Side-chain swaps in a minibinder against an actinomycete ester cyclase

The starting design is a 93-residue minibinder, modelled with its strands and loops lying against an ester cyclase from Actinomycetota, whose sequence here may cover only one domain. All structures, and all gains, losses and ties described below, are computational estimates rather than measurements.

Target: MEAVTADDPRVLVRRLHAEAMGARDLDLLDRYFAPDFVSHNRPPELPPGLAGVKAFFQLFRDALPDVDVTVDQLLCEGEWVAVATTTRGTHTGAPLLGIPATGRRVEITGVDMIRVCDGRIVEHRGLTDTVGLLHQLS

Starting design: GSRRRGLLAVFVPGEVEAREMPQEELRRFLREHEGEIRALLAELPANIRAKINFEEDIDAELIIVVPDDASEEEVERAREVMRRIIELAKRAQ

In silico complex, binder last:
Amino acid sequence: MEAVTADDPRVLVRRLHAEAMGARDLDLLDRYFAPDFVSHNRPPELPPGLAGVKAFFQLFRDALPDVDVTVDQLLCEGEWVAVATTTRGTHTGAPLLGIPATGRRVEITGVDMIRVCDGRIVEHRGLTDTVGLLHQLS
Amino acid sequence: GSRRRGLLAVFVPGEVEAREMPQEELRRFLREHEGEIRALLAELPANIRAKINFEEDIDAELIIVVPDDASEEEVERAREVMRRIIELAKRAQ
């Protein structure tokens, strides 16, 4: 059993996923992201950078009041962390994909590539299984 | 590259106490001592969350998440619970 540091990319990415959905507000994320952070795959209606990440997480928090995220697998190579996640919750809150609350339990999978530099997230590329989610809500 | 490692961590605002170990060792420990571990986690204040996962095809983890507004006493309680879990893991080896 080996100690790891707070700036280890694997720890940082797991910490992000452990804290984001349960946080009181998403300004907590300012600790983990570089000011010049870039995401390549945000829907165009969301703001660029960290503001877009916050908006994206907030969509799930608002739609799924019981939301929880599992880190399924995490790999690290150089500055890059690849992470597979499953987000689970019951759709009892705000609209999701434009669909008003359905009462259905959903499981949303995703894969993200996250680059970490000097203990901060600087770059993101990833996909969320939106087609699968749409099918679960239909 | 990196091998898959299991994580035991307490996430405190501004701080992290974390340990890693081989996935299979952590998964076995969590599975075999689940009752004792959940009893220890039940000692956490209600505002402190824990995540535990040892399913076969999922990375093993045990994480205690301390919120931003936790008192110093609550933070220390979370650290104490993790220390007791680590001691249990050492005895199980």

The binder's second strand pairs with the target's N-terminal segment, binder A18 and E20 making backbone hydrogen bonds to target V4 and E2. Binder L7 and F11, on the first strand, rest on the target helix carrying R14 and R15. Binder loop residue D59 bonds to the target strand at D72 and L74, and salt bridges ring the site. Each step alters the best design so far, called the parent, and swaps always refer to binder positions.

The first step, F11N/I63N, is predicted to bind far more weakly than the parent, and no reliable pose emerges. Binder F11 had covered target R14, R15 and A18, while I63 only grazed target A18. Two polar amides probably replace that nonpolar cover poorly, though their effects cannot be separated.

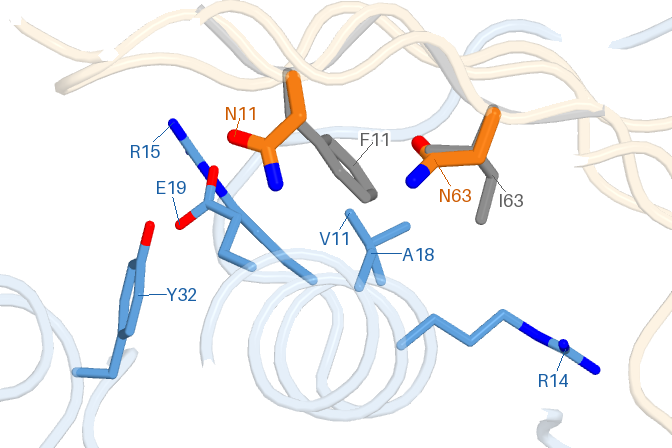
F11N/I63N on the parent's pose near target R14, R15 and A18, with old side chains gray, new ones orange and target residues blue. In every panel, a dashed line is a polar contact in that particular model; the discussion ignores those that don't recur across predictions.

With L7Q/D69W, the modelled complex weakens greatly and has no dependable arrangement. Binder L7 had leaned on target R14, and D69 had paired with target R24. Glutamine is less hydrophobic than leucine and tryptophan cannot form a salt bridge, so either swap could be responsible.

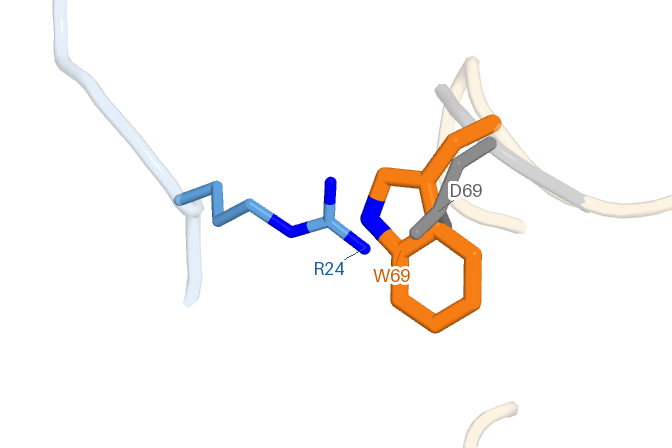
D69W on the parent's pose beside target R24.

I63L merits a look because it improves predicted binding. On the fourth strand, leucine brushes target A18 as lightly as isoleucine did, and binder S2 loses its hydrogen bond to the backbone of target C76. The contacts do not explain the gain. This variant becomes the parent.

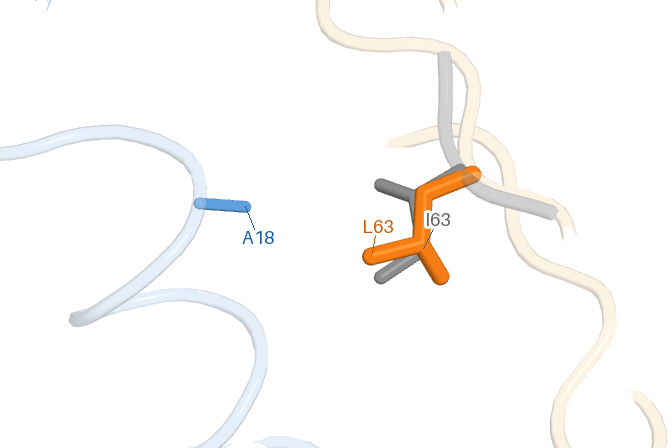
I63L beside target A18.

Against this parent, R19M/V65K is predicted to bind much more weakly, with no trustworthy pose. Binder R19 had lain along target M1, E2 and A3, and V65 against target E19. Lysine might seem a good partner for that glutamate, but the pair of swaps shows no such benefit.

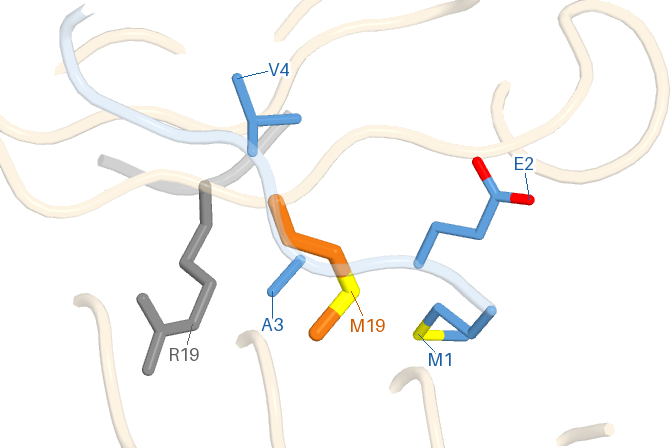
R19M near target M1, E2, A3 and V4.

Owing to D59T/D68E, the computed complex weakens. Binder E68 preserves the salt bridge to target R31. T59 still touches target R14 and bonds to the D72 backbone, but gives up the R14 salt bridge and the contacts with Q73 and L74. That smaller footprint may outweigh new hydrogen bonds from binder R4 and R5.

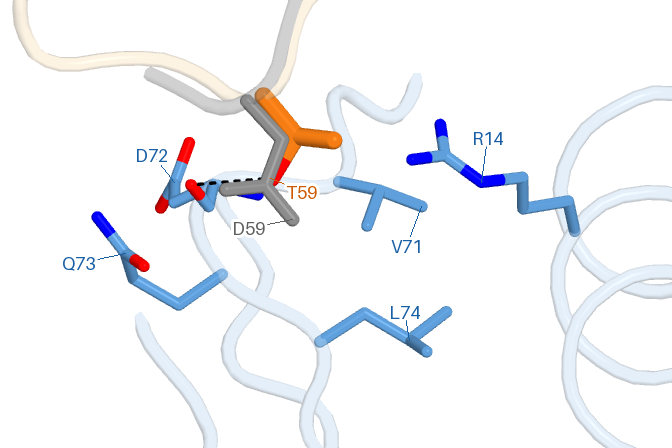
D59T among target R14 and V71 to L74.

E15R/R49Q is of interest because it sharply impairs predicted binding. Binder E15 had made a backbone hydrogen bond to target R15, which the new arginine hardly reaches, perhaps because like charges repel. The shorter Q49 loses the bond from R49 to the target A18 backbone and finds no lasting replacement.

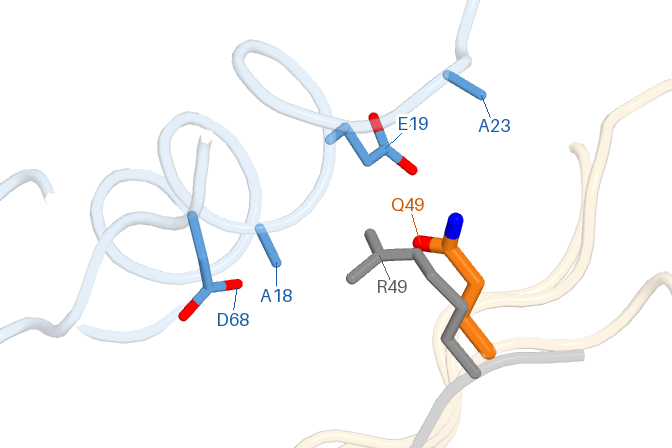
R49Q near target A18, E19, A23 and D68.

The A18I/K51F variant is expected to bind far more weakly than the parent and cannot be placed with confidence. Binder K51 had touched target A18, paired with target D68 and bonded to the V69 backbone. Phenylalanine can supply neither polar interaction, and isoleucine may crowd the pairing of binder position 18 with target V4.

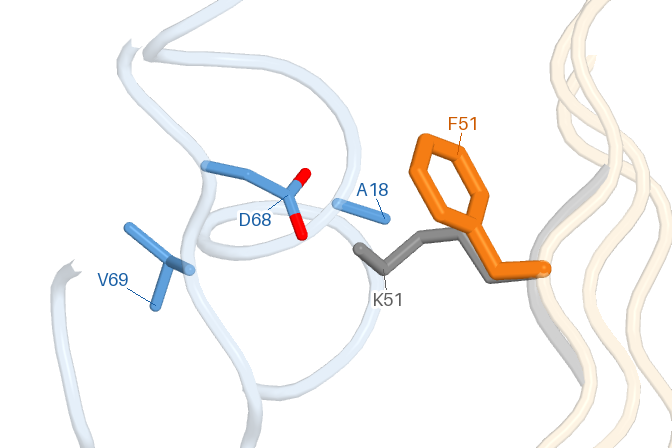
K51F on the parent's pose near target A18, D68 and V69.

With V16A/I52V, the modelled complex strengthens. Binder A16 keeps the contact with target A6 but releases V11, while binder F11 trades target R14 for V11 and I58 gains target T70. Position 52 makes no sustained target contact before or after. Smaller side chains may let the binder settle differently, though neither swap is tested alone. Both are carried forward.

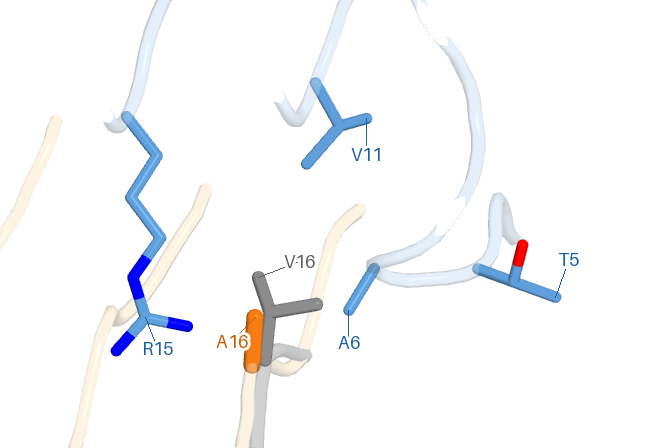
V16A near target T5, A6, V11 and R15.

I48V is worth a look because it leaves predicted binding about where it was. Neither side chain at this loop position stays in touch with the target, which plausibly explains why losing a methyl group matters little. The parent is retained.

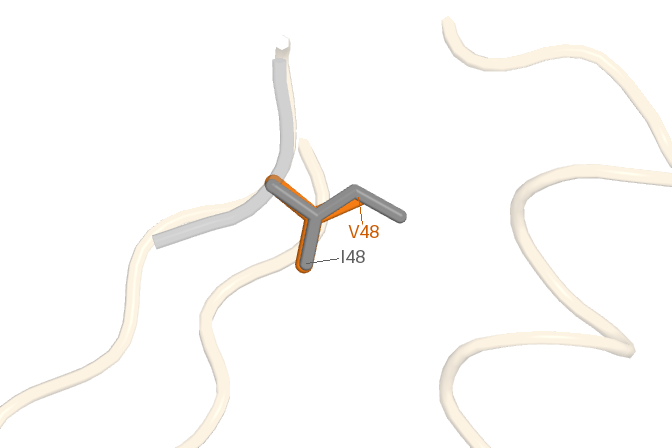
I48V, with no target residue close enough to draw.

Relative to the parent, R4F/L7Q is predicted to bind much more weakly and yields no credible pose. Binder R4 had rested on target L75, and L7 on target R14. Both variants containing L7Q lose their pose, which casts suspicion on it without isolating it.

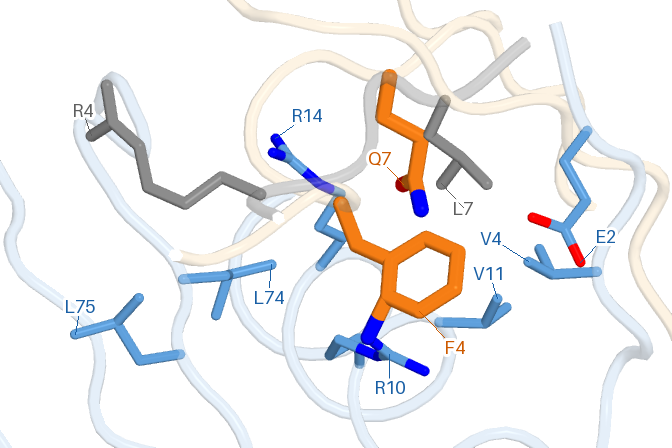
R4F/L7Q on the parent's pose near target R10, R14, L74 and L75.

Through R3E/D59L, the computed complex strengthens. Position 3 stays off the target. Binder L59 forgoes the salt bridge to target R14, but nestles against R14 and the stretch from V71 to L74, and its backbone partner shifts from D72 to V71. Binder R5 and A60 gain backbone hydrogen bonds to target R14, and R49 reaches target G22. Nonpolar filling appears to suit this spot, although R3E may contribute. This variant is the new parent.

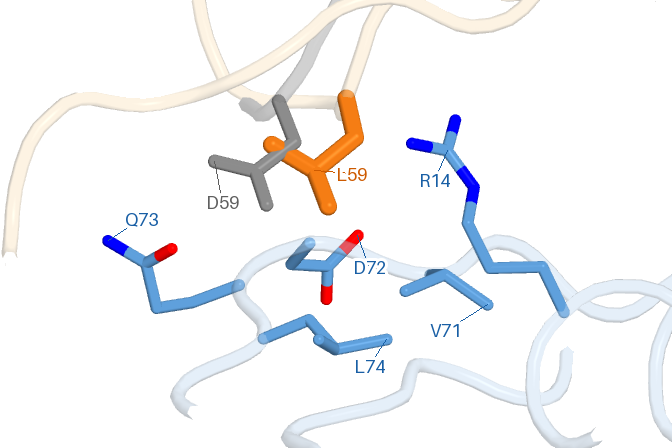
D59L among target R14 and V71 to L74.

I58E/L59D deserves attention because it greatly impairs predicted binding. Aspartate regains its salt bridge to target R14, but the contacts just acquired by binder R5, R49 and A60 disappear. Binder position 58 also leaves target T70 and puts a negative charge beside target D72, probably adding repulsion.

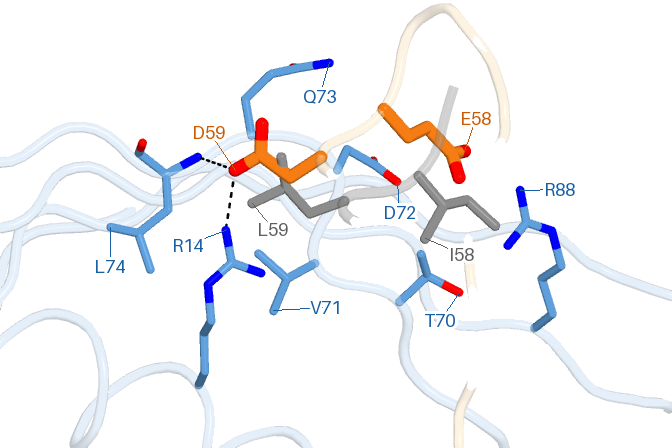
I58E/L59D near target R14, T70 to L74 and R88.

E20Y/L59Y, compared with the parent, is expected to bind far more weakly. Binder Y20 keeps the backbone pairing with target E2 and removes a like-charge contact there, but sacrifices the salt bridge to target R10. Y59 touches only target V71 and D72, suggesting that the ring fits less well than leucine. Binder R5, R49 and I58 also lose contacts.

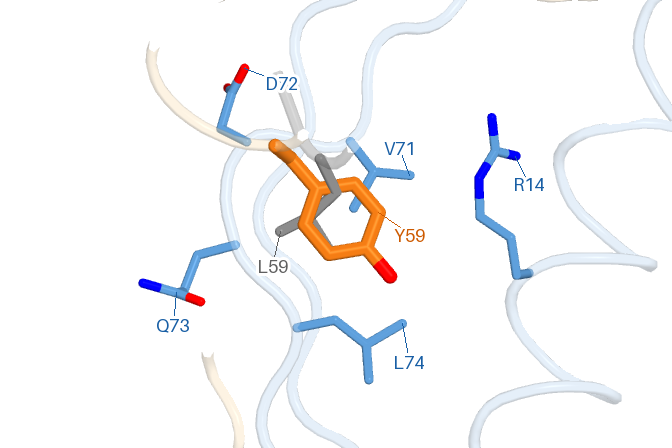
L59Y among target R14 and V71 to L74.

Under R19S/E61K, the modelled complex weakens severely and its pose becomes uncertain. Serine is probably too short to match the contacts of binder R19 with target M1 and A3. Binder E61 had paired with target R14, which lysine would be expected to repel.

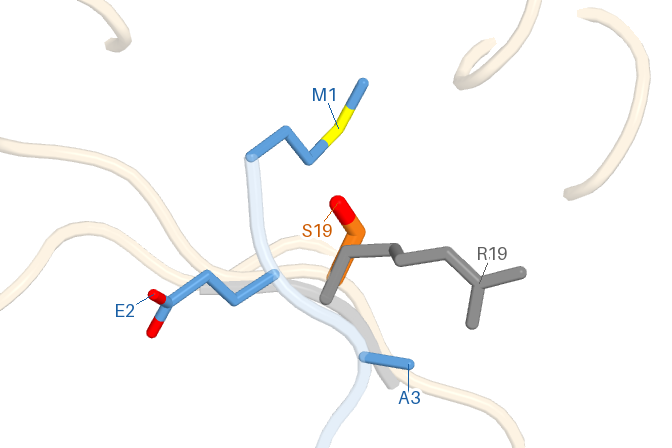
R19S on the parent's pose near target M1, E2 and A3.

L59H/A89M is instructive because it strongly impairs predicted binding. Binder H59 hydrogen-bonds to target R14 and still touches Q73 and L74, but loses V71 and D72, including the backbone bond. Binder R19, R49 and A60 also shed contacts. Position 89 only skims target M1 either way, so histidine is the likelier cause.

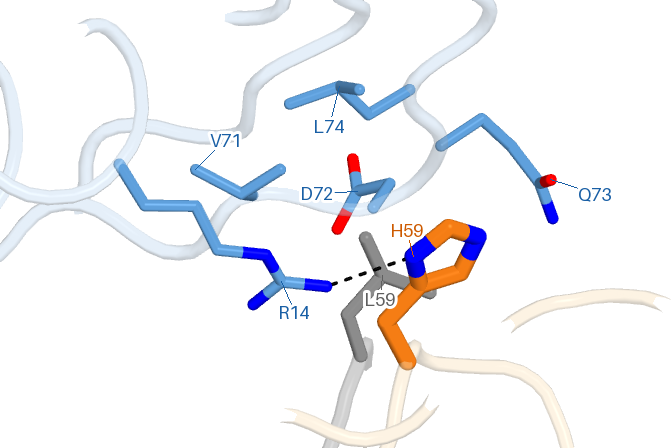
L59H among target R14 and V71 to L74.

The F11E/E61A variant is predicted to bind much more weakly than the parent, without a reliable pose. Binder F11 had covered target V11 and R15, and E61 had paired with target R14. Glutamate might attract R15, but it is a poor neighbour for valine, and alanine cannot keep the salt bridge.

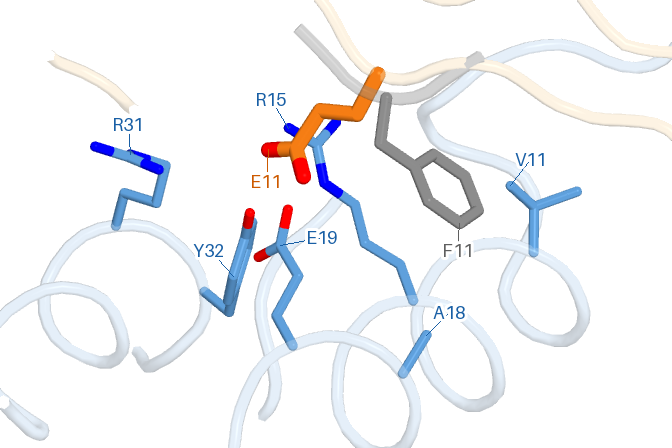
F11E on the parent's pose near target V11, R15, A18 and E19.

Owing to R4G/E20F, the computed complex weakens greatly and cannot be confidently positioned. Binder R4 had hydrogen-bonded to the backbone of target D72, and glycine has no side chain to offer. Phenylalanine at binder position 20, like tyrosine earlier, cannot form the salt bridge to target R10.

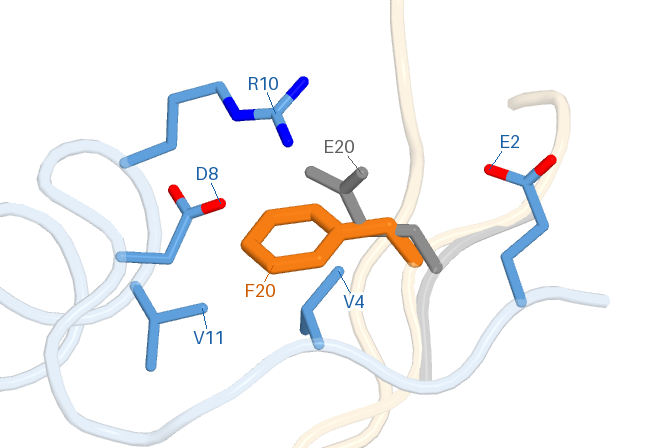
E20F on the parent's pose near target E2, V4, D8, R10 and V11.

The best design overall carries R3E/V16A/I52V/D59L/I63L. It is predicted to bind far better than the starting design, with a confidently modelled interface.

Final design: GSERRGLLAVFVPGEAEAREMPQEELRRFLREHEGEIRALLAELPANIRAKVNFEEDILAELLIVVPDDASEEEVERAREVMRRIIELAKRAQ

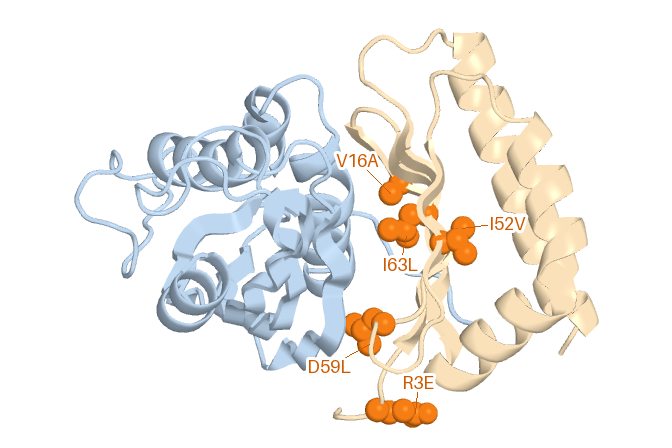
The final complex, with the target pale blue, the binder pale orange and side chains that differ from the start as orange spheres.

The predictions favor a binder that pairs its backbone with target E2 and V4 through positions 20 and 18, and surrounds the target's R14 and R15 with both nonpolar and charged groups. On the nonpolar side, they favor binder L7 against target R14, F11 over target V11 and R15, I58 by target T70, and L59 between target R14 and V71 to L74. A small residue at binder position 16 and leucine at 63 also feature, though only I63L improves the prediction as a lone swap.

Around these, the predictions favor keeping acidic binder residues at 15, 20, 61, 68 and 69, facing target R15, R10, R14, R31 and R24 respectively. They also favor long basic ones at 4, 19, 49 and 51, by target D72, M1, G22 and D68. With the caveat that most swaps come in pairs, the changes to avoid are polar replacements at binder 7 and 11, rings at 20, 51 and 59, an acid at 58 beside target D72, and positive charge at 15 or 61 facing the target's arginines.